The starting design is an antibody Fv, a heavy-chain and a light-chain variable domain, set against an EthD domain-containing protein from Hyphomicrobiales. Every structure and every binding result described here was computed by a model; none was measured in a laboratory.

Target sequence: MIKHISFIKRHANVSREEFRKYWEEVHAPLVREALPTLKKYVGNFTIEEDKENNWGLETRGNVLDCDLVVELHFDSIADMHKSMQGPGWLNDKRRASSSTVIDYKVMQMVITEVVDIPLK

Starting design: VH: EVQLVQSGAEVKKPGESLKISCKGSGYTFILFHIGWVRQMPGKGLEWMGVINPIILDTRYSPSFQGQVTISADKSISTAYLQWSSLKASDTAMYYCAREDPYGAPWENDDDREVWGKGTTVTVSS VL: QSVLTQPPSASGTPGQRVTISCSGSSSNIGANDVYWYQQLPGTAPKLFIYRDDERPSGVPDRFSGSKSGTSASLAISGLRSEDEADYYCAADDDSGDRFVFGTGTKVTVL

Modelled complex:
């Protein structure tokens, strides 16, 4: 199980409420249609919290400044490449929907391998 | 019910300015594009341009670039079509239509595309 | 003036099948979804076909769309007097980053 994880900041001209509505109703459906090998699609909207609150952050690093963390799940890197090198993902309309609300200048991404740790 | 309500008919003289409106209701305005279509008397449909209200981005047909201004006010769910100086050749019916944003799939096909009833603009001396 | 070309008219008697062609290019019909609109006299256009061959709810199934290469077609089977209208194809055009309508076809029921 491979995850493509994106850390997304909205454009300054778009409110958080507008961003969430547009992402859920316009952008996410286009992404889902564009990735035929996608197995799971998750959006994690960040929760605003008191930045002065010491939730152990001093021992675990700085709070990441983003609006949304997106997970795209694939069975393998080969499956991920098949979708992301395909005509759906490279489509100008899907790209335009992304650039409308997402600040690509500050977006970061990682590709990860999943290791599940059992809980007792 | 999804509706686009256009402003009333206009009778103008050449050289006058004009701003006509298209108010959306029954849906979330910023999620859809609003396109403008001209139909000259007895002629076909002409796509003039489109606005994306969430960021107020516009696209114009080359035939209309610099000839009209498309704008919107998100706070009142209204799109506009505007001329700074009307010509007799601007006499036409003007429609607004709600367009699919970037081909996004929708659950409700009945609301896929909605048209206003049109605004008649007559420009004569 | 980039347009989709349609015959200016088509006619049939009640019950006949009428087809309307729409000719475009690789930058419009060849690359993008085709739409069809019906315009009854004195009214706004109404969407009858989207995504080349899909019908919105409420559009009779005797209307069907198809696409091949850079051409599209609207077929009206079982022609009725209420089908007398102007019909327009339309598509996005990648070469001009715009939406384009066809020249229009007046369907007459004889």
């Amino acid at each position: 199980m491979i995850k493509h994880i994106s850390f997304i900041k909205r454009h300054a001209n778009v409110s958080r409420e507008e961003f969430r509505k547009y992402w859920e109703e316009v952008h996410a459906p286009l992404v889902r249609e564009a990735l035929p090998t996608l197995k799971k699609y998750v959006g994690n909207f960040t929760i605003e919290e008191d930045k002065e609150n010491n939730w152990g952050l001093e021992t675990r690093g700085n709070v990441l400044d983003c609006d949304l963390v997106v997970e795209l799940h694939f069975d393998s890197i080969a499956d991920m490449h098949k979708s992301m090198q395909g005509p759906g993902w490279l489509n100008d309309k899907r790209r335009a929907s992304s650039s409308t609300v997402i600040d690509y200048k500050v977006m970061q991404m990682v590709i990860t391998e999943v290791v599940d740790i059992p809980l007792k | 019910e999804v509706q686009l309500v256009q402003s009333g008919a206009e009778v103008k003289k050449p050289g006058e300015s004009l701003k006509i409106s298209c108010k959306g209701s029954g849906y979330t305005f910023i999620l859809f594009h609003i396109g403008w279509v001209r139909q000259m008397p007895g002629k076909g449909l002409e796509w003039m341009g489109v606005i994306n209200p969430i960021i107020l981005d516009t696209r114009y047909s080359p035939s209309f670039q610099g000839q009209v201004t498309i704008s919107a006010d998100k706070s009142i769910s209204t799109a506009y079509l505007q001329w700074s100086s009307l010509k007799a050749s601007d006499t036409a019916m003007y429609y607004c239509a709600r367009e699919d944003p970037y081909g996004a799939p929708w659950e409700n096909d009945d609301d896929r595309e909605v048209w206003g009833k049109g605004t008649t603009v007559t420009v004569s001396s | 003036q980039s347009v989709l070309t349609q015959p200016p008219s088509a006619s049939g008697t009640p019950g006949q099948r009428v087809t309307i062609s729409c000719s475009g290019s690789s930058s419009n019909i060849g690359a993008n979804d085709v739409y069809w609109y019906q315009q009854l006299p004195g009214t706004a256009p109404k969407l009858f076909i989207y995504r080349d061959d899909e019908r919105p709810s409420g559009v009779p199934d005797r209307f069907s769309g198809s696409k091949s290469g850079t051409s599209a077609s609207l077929a009206i089977s079982g022609l009725r007097s209420e089908d007398e209208a102007d019909y327009y194809c339309a598509a996005d055009d990648d070469s001009g980053d715009r939406f384009v309508f066809g020249t229009g076809t007046k369907v007459t029921v004889l």

Residues are numbered sequentially along each chain shown, so antibody numbers may differ from the standard schemes.

In the predicted complex, the heavy chain does most of the work. Its first loop lies along a target helix: T28 rests on target K21, I30 on target E18, and L31 on target K21, Y22, E25 and V26. In the second loop, I54 covers target E18 and Y22 while I55 touches target T100. Framework residue K74 forms a salt bridge with target E18. The third loop brings P101, Y102, A104 and P105 to target V26, P29 and L30, with Y102 also reaching target K93, A96, S97 and T100. The light chain adds a salt bridge from D92 to target K93. This design is the first reference.

## Step 1: heavy-chain L31I

The swap L31I was evaluated for its effect on binding to the target, and the predicted call is unfavorable. The reference keeps leucine. L31 sits in the first heavy-chain loop, against target K21, Y22, E25 and V26. With isoleucine there, the model finds no reliable placement for the residue, so there are no new contacts to compare. Both side chains are greasy and equal in size, so the difference may lie in shape: isoleucine branches closer to the backbone.

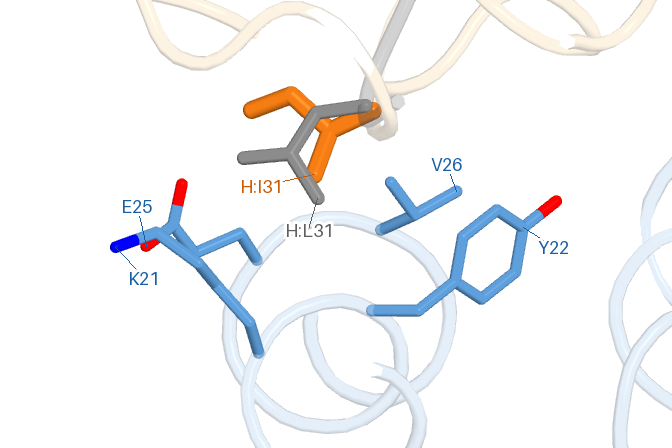
Close-up of heavy-chain L31I near target K21, Y22, E25 and V26, with the old side chain in gray, the new one in orange and the target's residues in blue. The close-ups each come from a single predicted structure, whose polar contacts are dashed; the text goes by what most predictions agree on, which may be fewer bonds.

## Step 2: heavy-chain Y102F

If we introduce Y102F, what the model leads us to expect is steady binding, about level with the reference, which stays unchanged. Y102 is in the third heavy-chain loop, where it lies against target L30, K93, A96 and S97 and hydrogen-bonds to target T100. Phenylalanine lacks the hydroxyl, and that hydrogen bond goes, along with the contact to L30. The contacts with K93, A96 and S97 remain. The aromatic ring probably supplies much of what this position offers, with the hydroxyl adding little here.

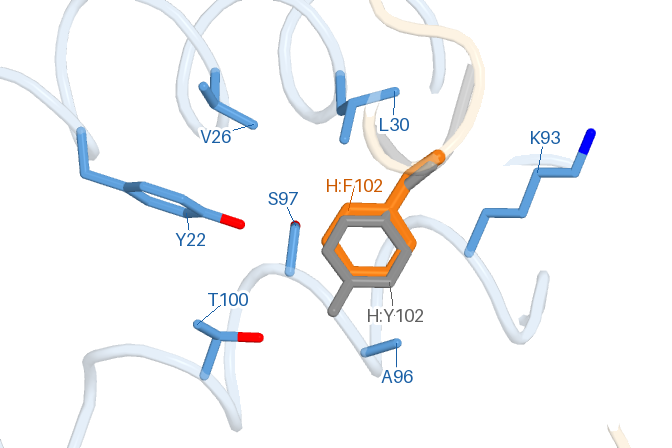
Close-up of heavy-chain Y102F, with target Y22, V26, L30, K93, A96, S97 and T100 drawn.

## Step 3: heavy-chain I54R

Regarding the target, the I54R variant is predicted to be a far worse binder than the reference, so isoleucine stays. I54, in the second heavy-chain loop, lies over target E18 and Y22. On paper, arginine's positive charge might pair with the negative E18, but the model cannot place the new side chain with confidence and shows no such pairing. A likely reason is that a long, charged group is a poor replacement for a compact greasy one at this spot.

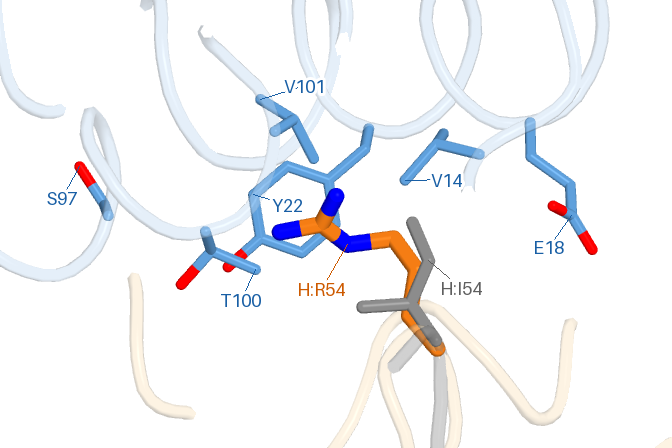
Close-up of heavy-chain I54R, with the variant laid onto the earlier design's pose and target V14, E18, Y22, S97, T100 and V101 drawn.

## Step 4: heavy-chain N52V

Taken alone, the N52V variant may well bind the target as tightly as the reference, according to the model. It is not carried forward. N52 is also in the second heavy-chain loop, but it only grazes target Y22 and T100. Valine keeps a faint touch on T100, while heavy-chain P105 gains contact with target L30 and E33. Exchanging a polar side chain for a greasy one probably matters little where the original has so slight a hold.

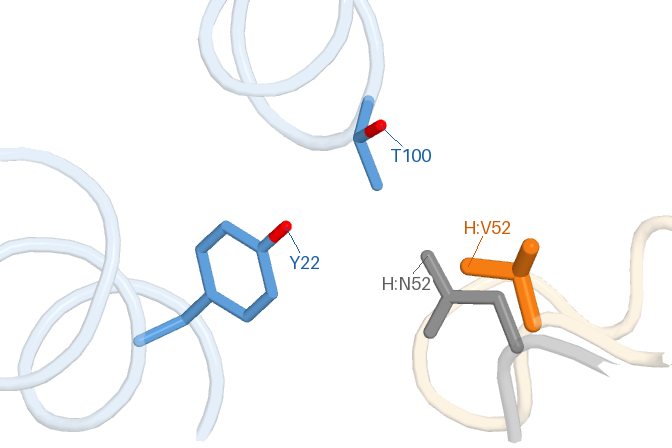
Close-up of heavy-chain N52V beside target Y22 and T100.

## Step 5: heavy-chain I54L

Binding was evaluated for I54L, which helped in the prediction. The variant ranks better and becomes the new reference. Position 54 now holds leucine, which keeps the contacts with target E18 and Y22 and adds target V14. Nearby, heavy-chain N52 gains a hydrogen bond to target T100, and the side chain of K74 gains one to the backbone of target N13 as well as closer contact with E18. Leucine stays greasy, unlike the arginine of step 3, and its different branching may let it meet V14.

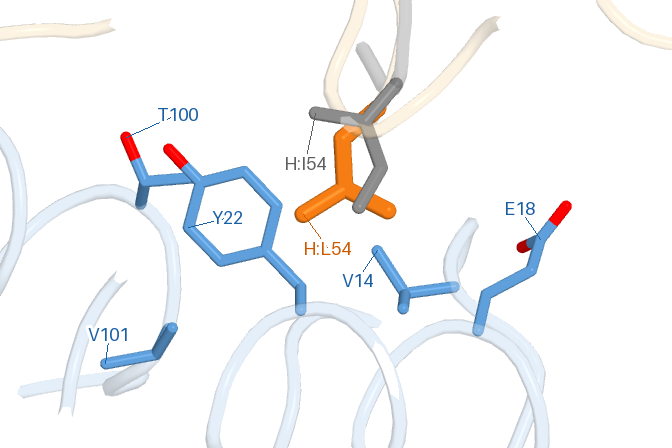
Close-up of heavy-chain I54L, with target V14, E18, Y22, T100 and V101 drawn.

## Step 6: heavy-chain L56I

As a variant of the reference, L56I is predicted to be an equally effective binder of the target. The reference keeps leucine. L56 is near the end of the second heavy-chain loop and has only a marginal contact with target N13. With isoleucine, even that contact is no longer steady. A residue that contributes so little can probably change shape at little cost.

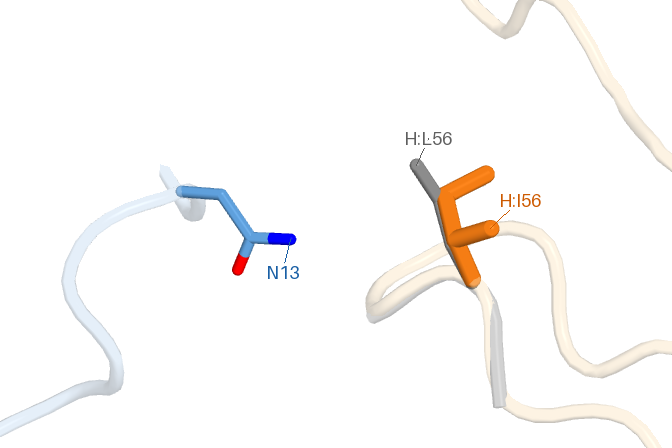
Close-up of heavy-chain L56I near target N13.

## Step 7: heavy-chain I55R

The swap I55R was evaluated for its effect on binding to the target, and the predicted call is neutral. The reference keeps isoleucine. I55 rests on target H11 and T100, and its backbone hydrogen-bonds to target N13. Arginine still covers H11 and T100, reaches V14 and forms a hydrogen bond to H11. Elsewhere, the N52 hydrogen bond to T100 and the contact between L54 and E18 disappear. The gains and losses may roughly offset each other.

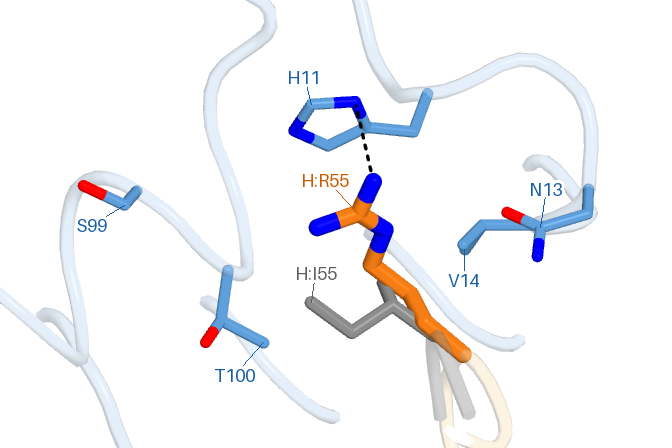
Close-up of heavy-chain I55R, with target H11, N13, V14, S99 and T100 drawn.

## Step 8: heavy-chain I30H

If we introduce I30H, what the model leads us to expect is much looser binding, and the swap is dropped. I30, in the first heavy-chain loop, sits against target E18. The model gives histidine no dependable position there, so the contacts cannot show what went wrong. Histidine is more polar than isoleucine and has a ring, and either feature could make it a poor fit.

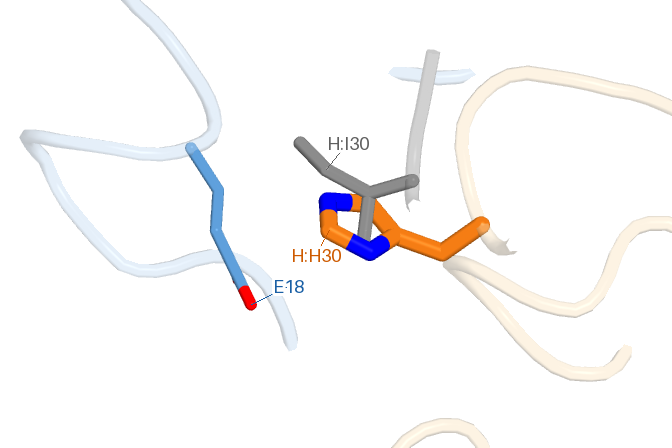
Close-up of heavy-chain I30H near target E18.

## Step 9: heavy-chain L56W

Regarding the target, the L56W variant is predicted to be as good a binder as the reference, which keeps leucine. This is the same position as in step 6, with its marginal contact to target N13. Tryptophan is far larger, yet it finds no lasting contact with the target either. The position probably lies at the edge of the interface, where added bulk neither gains a partner nor gets in the way.

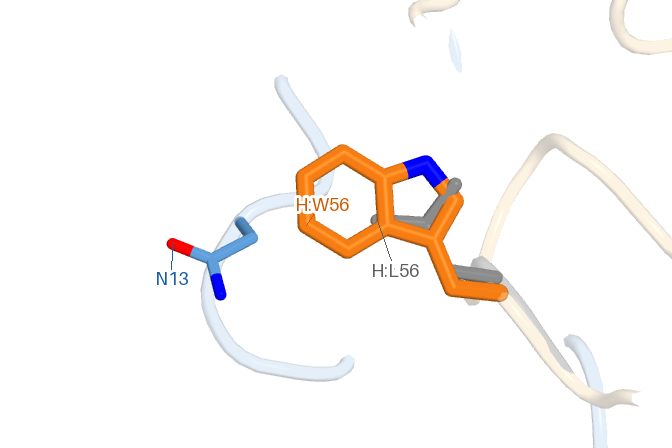
Close-up of heavy-chain L56W near target N13.

## Step 10: light-chain D92E

Taken alone, the D92E variant may well bind the target as tightly as the reference, the model suggests. It is not carried forward. D92 is in the third light-chain loop and forms a salt bridge with target K93. Glutamate has the same negative charge on a slightly longer side chain, and it forms the same salt bridge. Keeping the charge is probably what keeps the result level.

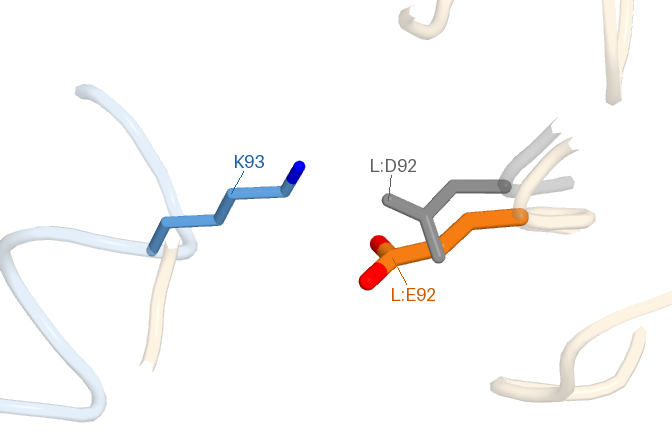
Close-up of light-chain D92E beside target K93.

## Step 11: heavy-chain Y102E

Binding was evaluated for Y102E, which hurt it badly in the prediction, so tyrosine stays. Y102 still touches target L30, K93, A96 and S97 and hydrogen-bonds to T100 in the reference. Glutamate keeps only A96 and S97. Phenylalanine also lost the T100 hydrogen bond in step 2 and held level, so that loss alone is unlikely to explain the drop. Replacing an aromatic ring with a charged, non-aromatic chain is the likelier cause.

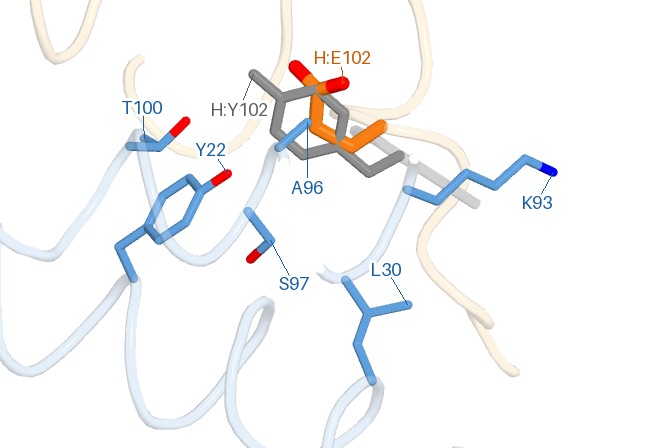
Close-up of heavy-chain Y102E, with target Y22, L30, K93, A96, S97 and T100 drawn.

## Step 12: heavy-chain P101L

As a variant of the reference, P101L is predicted to be a stronger binder of the target, and it becomes the new reference. Position 101, in the third heavy-chain loop, touches target V26 both before and after the swap. The larger change is around it, because the whole pose shifts. The backbone of heavy-chain D100 now hydrogen-bonds to target K93. The Y102 side chain leaves K93, A96 and S97, hydrogen-bonds to the backbone of target E25 and meets P29. Leucine is greasy like V26 and lacks proline's rigid ring, which may help the loop settle this way.

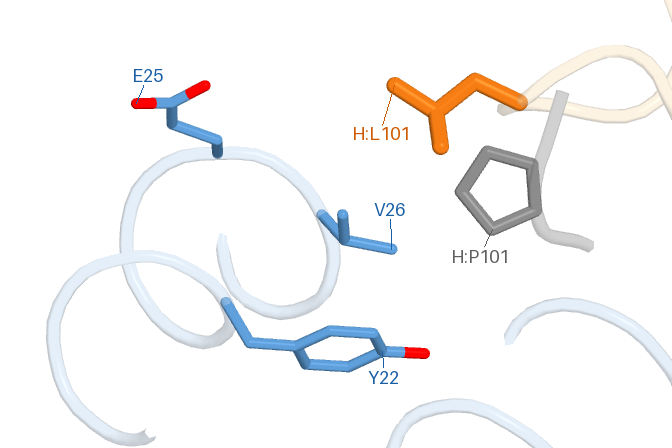
Close-up of heavy-chain P101L, with target Y22, E25 and V26 drawn.

## Step 13: heavy-chain I55Y

The swap I55Y was evaluated for its effect on binding to the target, and the predicted call is strongly unfavorable. Isoleucine stays. I55 rests on target H11 and T100, and the model cannot settle on a placement for tyrosine there. Arginine was tolerated in step 7, so length alone is not an obvious problem. The bulk of a rigid aromatic ring may be.

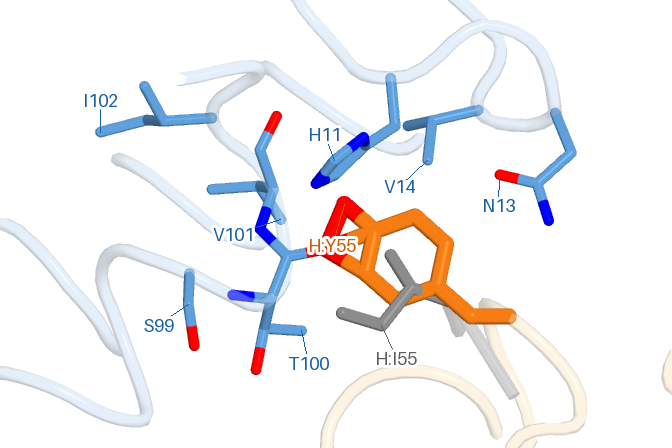
Close-up of heavy-chain I55Y, with target H11, N13, V14, S99, T100, V101 and I102 drawn.

## Step 14: heavy-chain T28Y

If we introduce T28Y, what the model leads us to expect is looser binding, and the reference keeps threonine. T28, at the start of the first heavy-chain loop, rests on target K21. Tyrosine makes that contact too, but the hydrogen bond from the D100 backbone to target K93 is lost. The larger side chain may unsettle the arrangement, though the contacts do not show how.

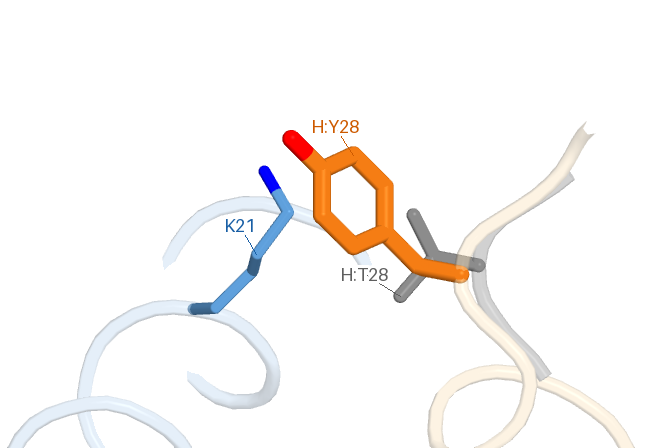
Close-up of heavy-chain T28Y beside target K21.

## Step 15: heavy-chain I55T

Regarding the target, the I55T variant is predicted to be a far worse binder than the reference, so I55 remains. Threonine is smaller and more polar than isoleucine, and the model finds no trustworthy position for it beside target H11 and T100. It may simply offer too little greasy surface. Arginine, though charged, has a long carbon chain that kept both contacts in step 7.

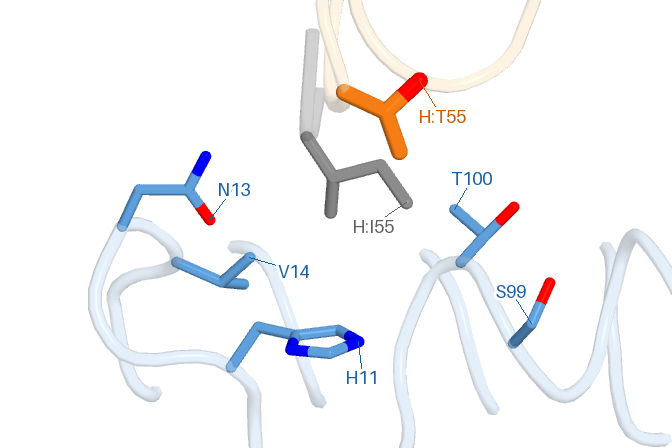
Close-up of heavy-chain I55T, with target H11, N13, V14, S99 and T100 drawn.

## Step 16: heavy-chain T28S

Taken alone, the T28S variant may well bind the target as tightly as the reference, in the model's estimate. The reference keeps threonine. Serine is slightly smaller, and the contact with target K21 thins to a light touch. Losing so little surface probably costs little, and serine brings none of the bulk of the tyrosine in step 14.

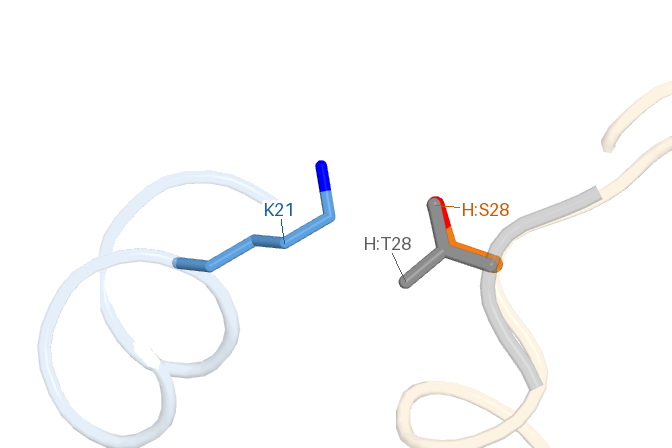
Close-up of heavy-chain T28S beside target K21.

## Step 17: heavy-chain L101N

Binding was evaluated for L101N, which hurt it in the prediction, so leucine stays. Asparagine still touches target V26, but heavy-chain Y102 loses both its hydrogen bond to the backbone of target E25 and its contact with P29. Asparagine is polar where leucine is greasy, which probably suits V26 less well and may leave the neighboring tyrosine less well held.

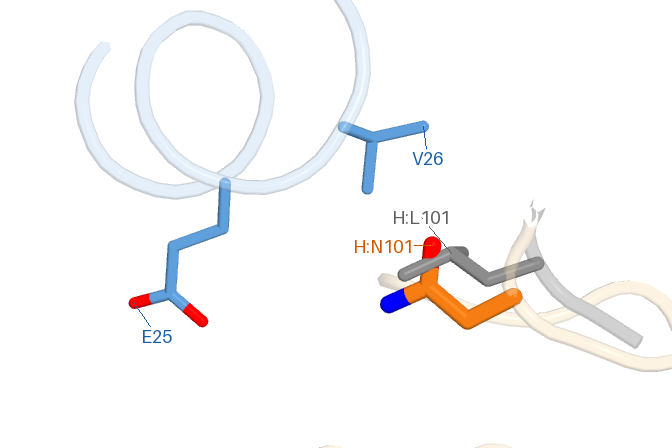
Close-up of heavy-chain L101N, with target E25 and V26 drawn.

## The final design

The best design is the reference from step 12: the starting antibody with heavy-chain I54L and P101L. It is predicted to bind far better than the start, although the model is only moderately confident in its interface.

Final design: VH: EVQLVQSGAEVKKPGESLKISCKGSGYTFILFHIGWVRQMPGKGLEWMGVINPLILDTRYSPSFQGQVTISADKSISTAYLQWSSLKASDTAMYYCAREDLYGAPWENDDDREVWGKGTTVTVSS VL: QSVLTQPPSASGTPGQRVTISCSGSSSNIGANDVYWYQQLPGTAPKLFIYRDDERPSGVPDRFSGSKSGTSASLAISGLRSEDEADYYCAADDDSGDRFVFGTGTKVTVL

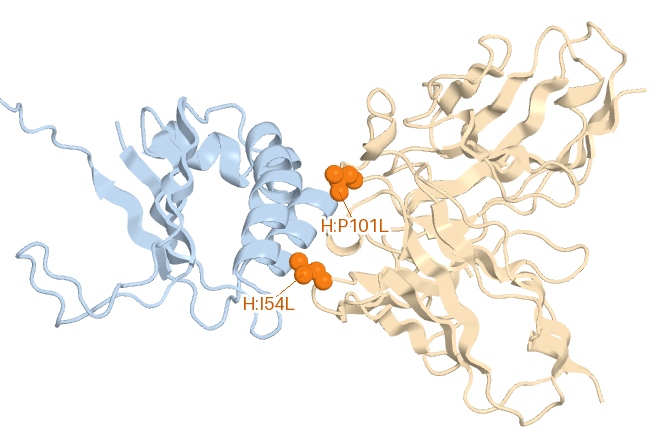
The whole final complex, with the target in pale blue, the binder in pale orange, and the side chains that differ from the start shown as orange spheres.

## What this target wants from a binder

The predictions favor a heavy chain whose greasy side chains lie along the target helix containing E18, Y22, E25 and V26. Position 31 favors leucine over isoleucine, and position 30 favors isoleucine over histidine. Position 54 favors leucine, which adds target V14, while arginine there is best avoided. Position 101 also favors leucine, over both proline and asparagine, and its benefit seems to come largely through its neighbors.

Position 55 is harder to sum up. Isoleucine and arginine come out level, while tyrosine and threonine fare far worse, so neither size nor polarity alone gives a rule. At position 102, an aromatic side chain is favored and glutamate is not, though both swaps were tried before the pose shifted. Position 28 favors something small, either threonine or serine.

Charge helps where it has a partner. Heavy-chain K74 pairs with target E18, and in the final design heavy-chain E99 pairs with target K93, though neither was varied. At light-chain position 92, aspartate and glutamate were interchangeable, but that salt bridge is not among the final design's predicted contacts. Heavy-chain positions 52 and 56 tolerated the swaps tried, so the predictions offer little reason to expect large gains from similar changes there.